A single tryptophan, the only one in the target, sat in a helix at the binding site, among leucines, valines and phenylalanines interspersed with charged residues. The target was an Rrf2 family transcriptional regulator from Gemmatimonadota, possibly one domain of it, and the binder was a 91-residue minibinder.

Target sequence: MILSSTAEYALRAILYLAERGANGPVPAAEVSAALKIPPNYLGKILHELARSKILTSSRGKRGGFVLAVKPDRLPLLKVVSLFDDFSQERRCLLGRNRCNDHNPCLVHDRWRDVSEQVTTFFRETTVGDLLKQTPG

Starting binder: HHYSADALTKKGFLKTFKKEFGSLSSKKLFGFFEYLVENADKIKDKELAEIVKKNKGKVEEAKRTGDKIEKFFANLDSMSDLLKFAVLHAQ

Predicted structure:
């Protein structure tokens, strides 16, 4: 799996907010219900995104969350890296805990190169890019 | 972009996947995944066919409903499985 569950939930929340936020702030309860994410878990994710200035929050009857950054200027990496470690020293494809450049497994170099390309993919793709893709 | 039937062989898949993944274009890469899904029955490599068939339902449903978010995550799941296959089978 490329993303942790938390990073995936964060990205799903961002995409939902980007599509719905044109009508004003979106309440956390609406996002929780739409994405079927437990409310307390989503609340922690949304507050982390707000603390990192990716979202702004507002209070009151019409309060909720809205993107603080334009979708076209929001790389996916900025969202997912809050919840995942995209360092090159992360987990070996074959499950070896101590697989690294000094103690490589059979496929270490290929997996490192792929991991760097995955990181680049998330860096070069914006939320706006995803919203402009047509179905089909 | 149209892909040839060669891309449905193990060797052709590995070559094409490396090219499209290296392009860093999600449109090209996900277009290739959708071609694999559309032609799943023509894939003779059992492991590759199993991966493509595993992801086929999600990709087709996202296309049918027009759900952009589900389409992205269906293709991302395909990418995850196909990356592992490509790394383990690269020559």

Every structure and outcome here was computed, so the verdicts reflect predictions rather than measured affinities.

The starting binder laid its fourth helix across the target, reaching from target Leu11 and Leu15 to target Trp111. Its first two helices met the stretch from target Val114 to Gln133. Each round mutated the best design so far and was compared with it.

## Round 1: positions 21 and 70

Phe21Asp+Glu70Thr decreased predicted affinity. Binder Phe21 had rested on target Val114, Gln117 and Val118, while binder Glu70 had formed a salt bridge with target Arg12. Neither replacement held a steady contact. Nonpolar packing and a charge pair vanished together, so either loss could have been responsible.

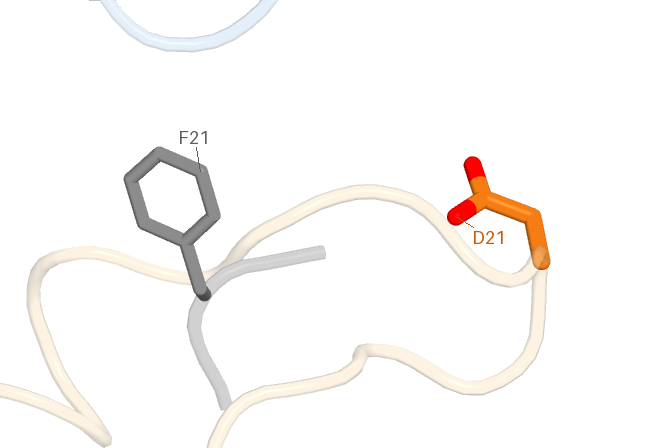
Phe21Asp, with the old binder laid onto the new pose, shows the old side chain in gray and the new in orange; target residues, blue in the close-ups, are too distant to appear. These views use one predicted model apiece and draw its polar contacts as dashes; the text follows the consensus of the predictions, so the two can differ.

## Round 2: positions 69 and 73

Ile69Met+Phe73Ile was predicted to diminish binding. Binder Met69 reached beyond target Leu15 to Leu11 and Arg12, but binder Ile73 kept only target Glu8, where the phenylalanine had also covered Leu11, Arg12 and Leu15. The flexible methionine may have been a poor substitute for a broad ring.

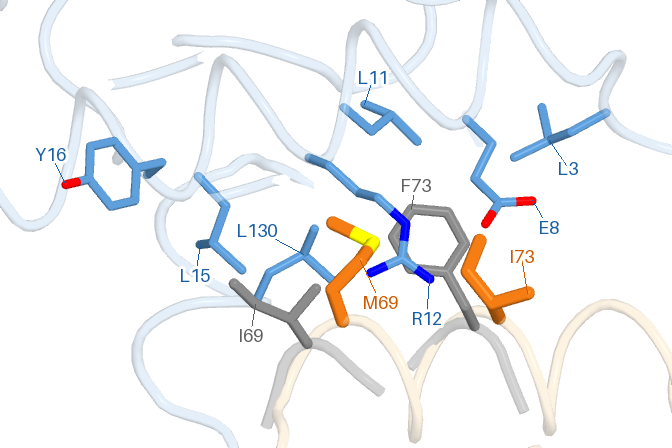
Ile69Met and Phe73Ile are shown with target Glu8, Leu11, Arg12 and Leu15.

## Round 3: positions 84 and 88

With Lys84Arg+Leu88Gln, predicted affinity fell. Both original binder residues had leaned on target Leu93. Binder Arg84 only grazed it and Gln88 shifted to target Leu94, plausibly leaving this greasy patch less well covered.

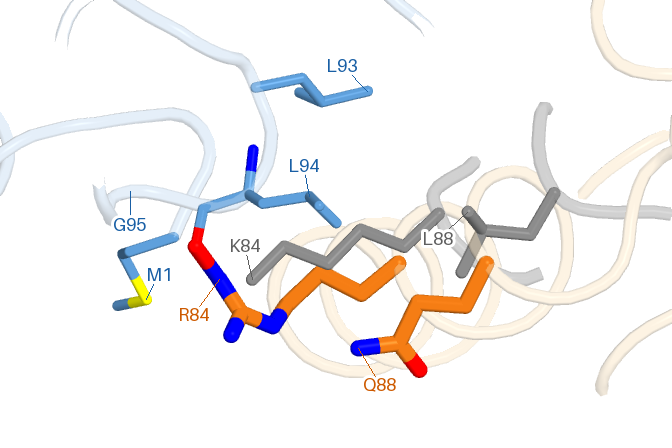
Lys84Arg and Leu88Gln are shown with target Met1, Leu93 and Leu94.

## Round 4: positions 71 and 77

Lys71Tyr+Asp77Tyr increased predicted affinity. Binder Lys71 had only brushed the target's tail, whereas Tyr71 settled against target Pro135, a natural partner for an aromatic ring. Binder Asp77 had lacked a steady partner, but Tyr77 lay against target Glu8 and hydrogen-bonded to it, also removing a negative charge near that glutamate. Either tyrosine could have helped, and both were carried forward.

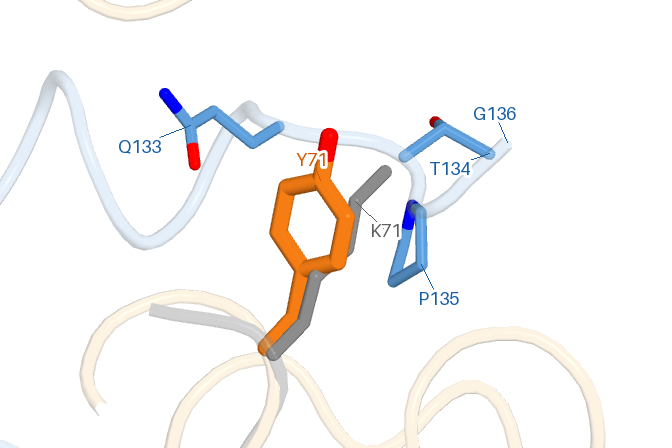
Lys71Tyr is shown with target Gln133, Thr134, Pro135 and Gly136.

## Round 5: positions 22 and 90

Gly22Ala+Ala90Glu left predicted affinity essentially unchanged and was not kept. Binder position 22 had no lasting contact either way. Binder Glu90 gained a salt bridge with target Arg110 but lost the backbone hydrogen bond that alanine had made to it, perhaps an even trade.

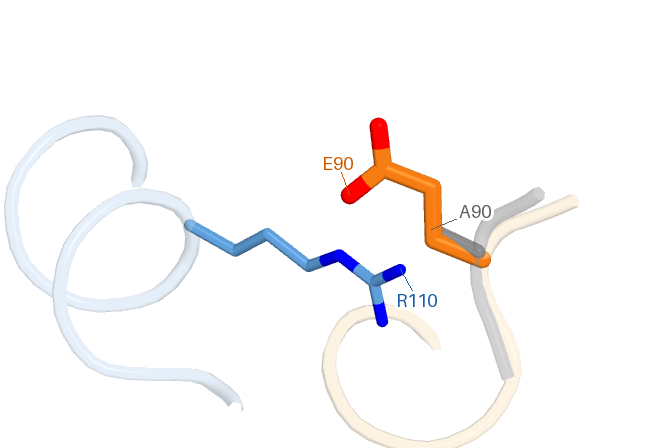
Ala90Glu is shown with target Arg110.

## Round 6: positions 34 and 35

Glu34Asn+Tyr35Phe made little difference to predicted binding and was set aside. Binder Asn34 gave up the glutamate's hydrogen bond to the backbone of target Gly136, and binder position 35 stayed off the interface. That bond to the target's last residue seemed dispensable.

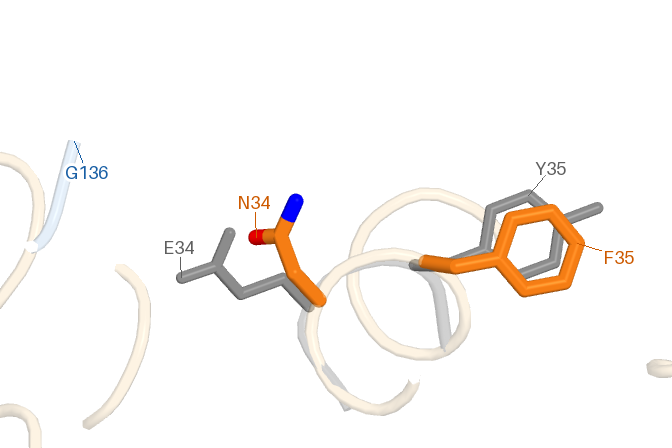
Glu34Asn and Tyr35Phe are shown with target Gly136.

## Round 7: positions 66 and 73

Predicted affinity dropped sharply with Gly66Ser+Phe73Trp. Binder Trp73 retained target Glu8, Leu11 and Arg12, and Ser66 skimmed target Pro135 as glycine had. However, binder Leu76 lost target Leu3 and Phe122. The larger ring may have displaced the helix, or serine may have strained the preceding loop.

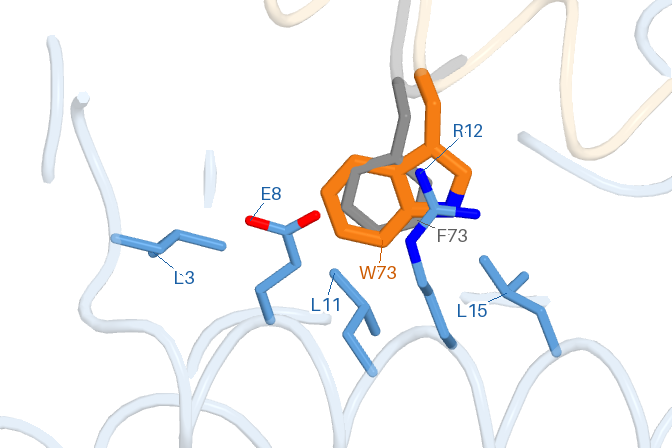
Phe73Trp is shown with target Leu3, Glu8, Leu11, Arg12 and Leu15.

## Round 8: positions 72 and 87

Phe72Tyr+Val87Phe lowered predicted affinity. Binder Phe72 had nestled among target Leu11, Leu76 and Leu130, but Tyr72 kept only Leu130, suggesting that a hydroxyl suited this nonpolar pocket poorly. Binder Phe87 met the same partners as valine, including target Trp111, so its extra bulk reached nothing new.

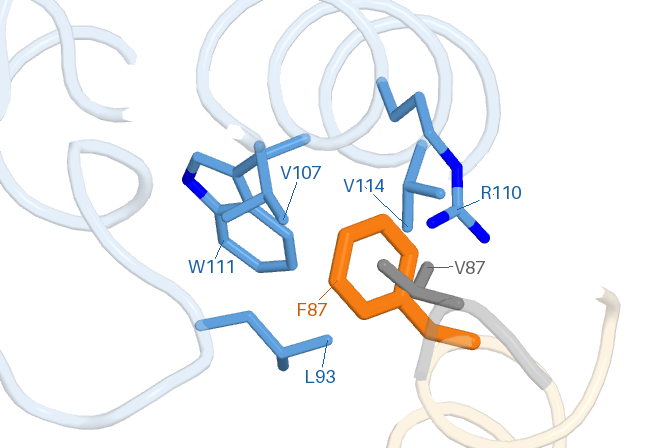
Val87Phe is shown with target Leu93, Val107, Arg110, Trp111 and Val114.

## Round 9: positions 34 and 84

Glu34Gln+Lys84Trp was predicted to weaken binding. Binder Gln34 lost the bond to target Gly136, and Trp84 moved from target Leu93 to Leu94. Since losing the Gly136 bond had been tolerated in round 6, the bulky tryptophan was the likelier cause.

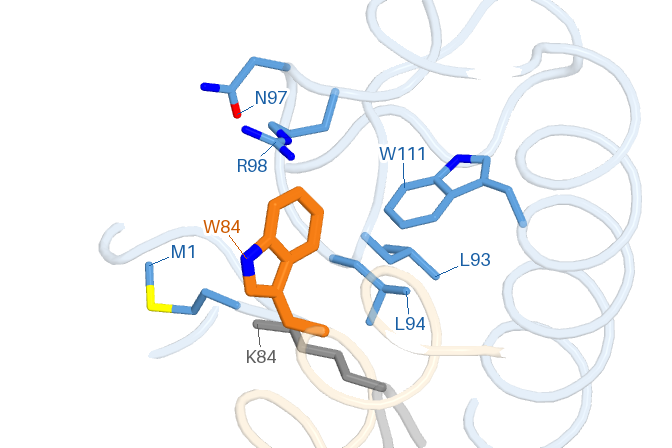
Lys84Trp is shown with target Met1, Leu93, Leu94 and Trp111.

## Round 10: positions 21 and 63

Predicted affinity decreased with Phe21His+Lys63His. Binder His21 hydrogen-bonded to target Gln117 and touched Val114, but let go of Val118. Binder His63 kept target Gly136 while losing Pro135. The new polar bond apparently did not repay the lost packing.

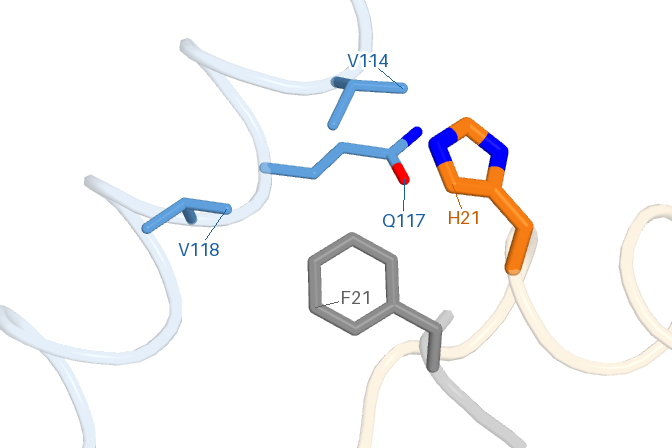
Phe21His is shown with target Val114, Gln117 and Val118.

## Round 11: positions 34 and 71

Glu34Gln+Tyr71Glu caused a large decrease in predicted affinity. The complex could not be modelled reliably, so the new contacts were unknown. Glu34Gln had appeared in round 9 without such a collapse, which pointed toward the exchange of the binder's ring on target Pro135 for an acid.

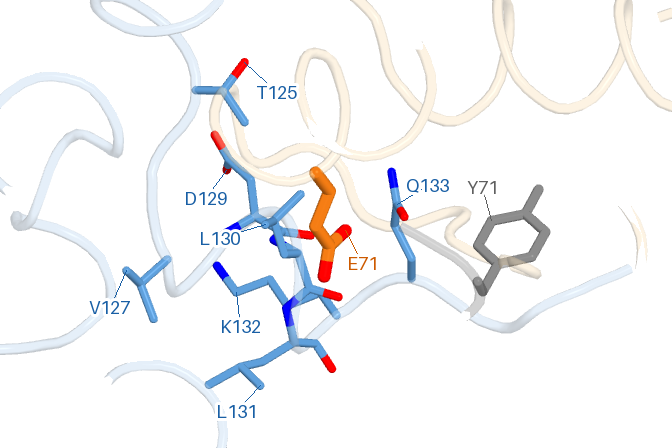
Tyr71Glu, with the variant laid onto the earlier design's pose, is shown with target Asp129, Leu130, Leu131 and Gln133.

## Round 12: positions 26 and 87

Ser26Asp+Val87Phe was predicted to diminish binding greatly. Binder Ser26 had touched target Phe121 and hydrogen-bonded to Gln133, whereas Asp26 merely grazed Gln133. Binder Phe87 lost target Val114 and the backbone bond to Arg110. The fall exceeded that of round 8, which shared Val87Phe, perhaps because an acid was unwelcome near target Phe121 and Asp129.

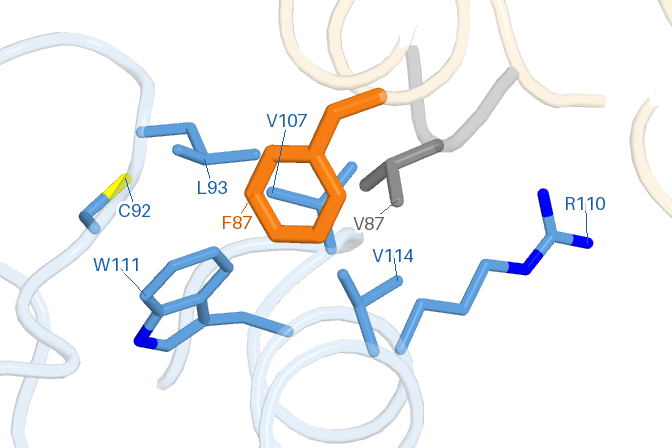
Val87Phe is shown with target Leu93, Val107, Arg110, Trp111 and Val114.

## Round 13: positions 43 and 90

Ile43Val+Ala90Glu reduced predicted affinity. This time binder Glu90 kept the backbone bond to target Arg110, but lost its packing there and formed no salt bridge. Binder position 43 stayed away from the target. The contacts did not clearly explain the difference from round 5.

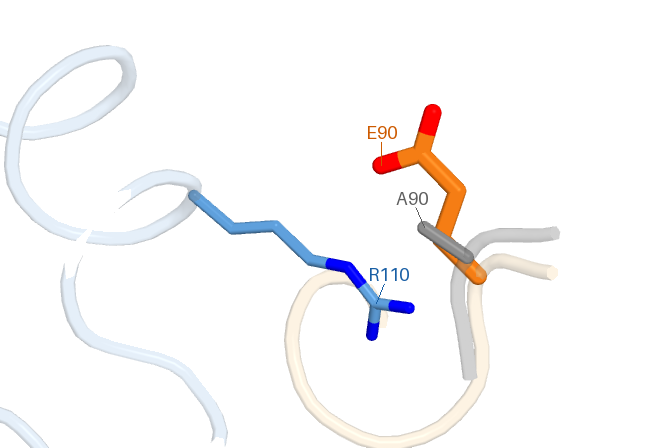
Ala90Glu is shown with target Arg110.

## Round 14: positions 21 and 73

A steep fall in predicted affinity followed Phe21Val+Phe73Val. Binder Val21 lost target Val118, and Val73 lost target Leu11. Both small side chains retained only polar or charged partners, suggesting that the rings had been needed to reach the nonpolar surface.

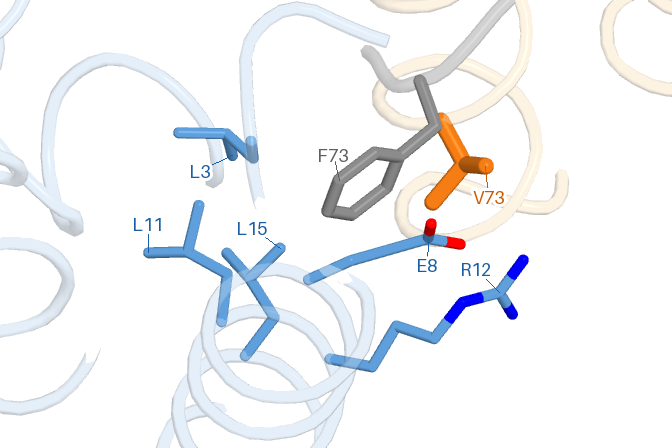
Phe73Val is shown with target Leu3, Glu8, Leu11, Arg12 and Leu15.

## Round 15: positions 69 and 79

Ile69Met+Met79Gln decreased predicted affinity markedly. Binder Met69 added target Arg12 and Leu35 to its contact with Leu15, but binder Gln79 abandoned target Phe121. Methionine's nonpolar chain suits an aromatic face better than an amide does, making position 79 the likelier culprit, although neither mutation was tested alone.

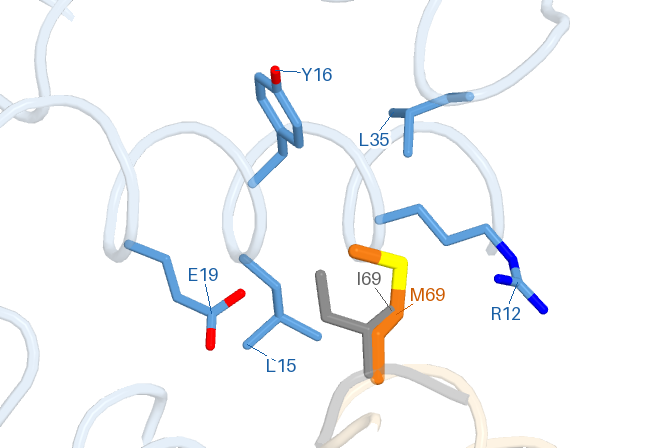
Ile69Met is shown with target Arg12, Leu15, Tyr16 and Leu35.

## Round 16: positions 40 and 86

Ala40Ser+Ala86Met was predicted to boost binding. Neither binder alanine had held a steady contact. Ser40 made none either, and Met86 only brushed target Val114, so the contacts left the gain largely unexplained. Both mutations joined the best design so far.

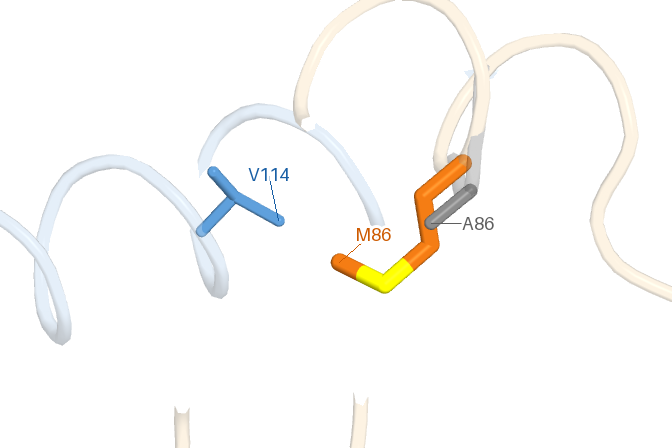
Ala86Met is shown with target Val114.

## Round 17: positions 72 and 83

With Phe72Gln+Leu83Asp, predicted affinity plunged, and no dependable binding arrangement emerged. Binder Phe72 had contacted target Leu11, Leu76, Phe121 and Leu130, while binder Leu83 had covered target Val114. Burying polar groups against such surfaces would cost hydration with little in return.

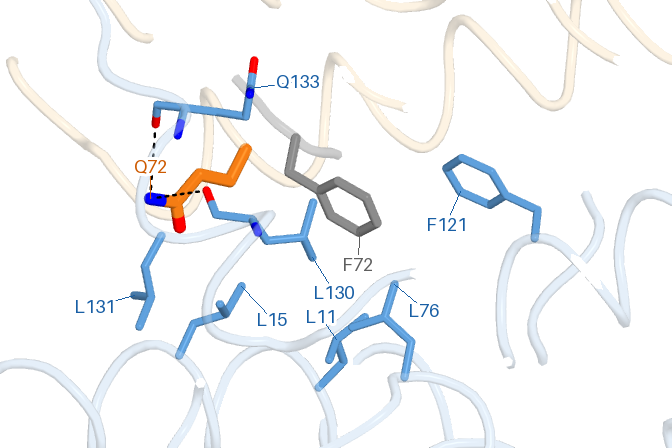
Phe72Gln is shown with target Leu11, Leu76, Phe121 and Leu130.

## Round 18: positions 26 and 67

Ser26His+Asp67Ser raised predicted affinity. Binder His26 kept target Phe121 and reached Asp129, giving up serine's hydrogen bond to Gln133. Binder Lys68 and Tyr71 now engaged that glutamine, while Ser67, like the aspartate, only skimmed target Pro135. A neutral polar ring plausibly suited a spot between an aromatic and an acidic residue, though the loop mutation may also have helped. Both were carried forward.

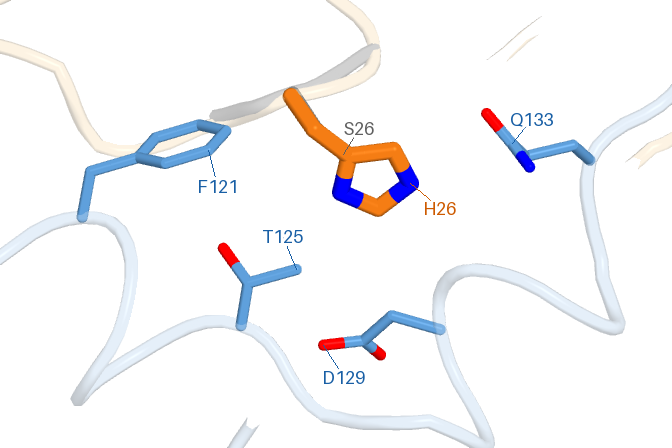
Ser26His is shown with target Phe121, Thr125, Asp129 and Gln133.

## Round 19: positions 69 and 72

Ile69Asp+Phe72Asp was predicted to diminish binding severely, and the models gave no trustworthy placement. Binder Ile69 had covered target Leu15, and Phe72 had sat among target Leu11, Leu76 and Leu130. These leucines offered nothing to offset buried negative charges.

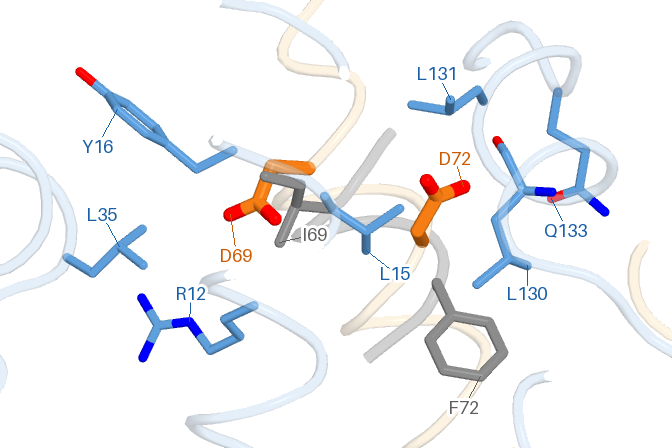
Ile69Asp and Phe72Asp are shown with target Arg12, Leu15, Leu130 and Leu131.

## What the predictions favored

The best design overall came from round 18 and carried Ser26His+Ala40Ser+Asp67Ser+Lys71Tyr+Asp77Tyr+Ala86Met. Its interface was modelled with confidence, and its predicted affinity was far above that of the start.

Final binder: HHYSADALTKKGFLKTFKKEFGSLSHKKLFGFFEYLVENSDKIKDKELAEIVKKNKGKVEEAKRTGSKIEYFFANLYSMSDLLKFMVLHAQ

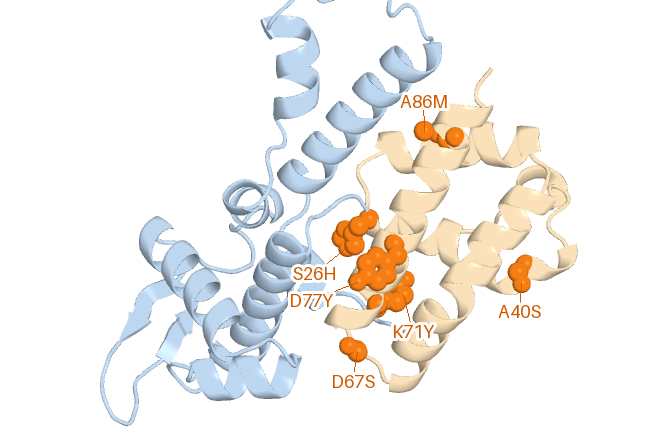
The whole final complex is shown with the target in pale blue, the binder in pale orange and the side chains that differ from the start as orange spheres.

Because mutations came in pairs, preferences at single positions remained inferences. The predictions favored a nonpolar face on the binder's fourth helix: Ile69 on target Leu15, Phe72 among target Leu11, Leu76 and Leu130, Phe73 across target Glu8, Leu11 and Arg12, and Met79 on target Phe121. Binder Leu76, on target Leu3 and Phe122, and Leu83, on target Val114, continued that face to a compact Val87 beside target Trp111. Binder Phe21 covered target Val118 from the first helix.

Around this core, the predictions favored rings with polar groups: binder Tyr71 on target Pro135, Tyr77 bonded to target Glu8 and Arg12, and His26 between target Phe121 and Asp129. Binder Glu70 kept its salt bridge with target Arg12, and Lys84 lay on target Trp111.

The changes to avoid, by these predictions, were acids at binder positions 21, 26, 69, 71, 72 and 83, polar groups at 72 and 79, smaller side chains at 21 and 73, and extra bulk at 73, 84 and 87.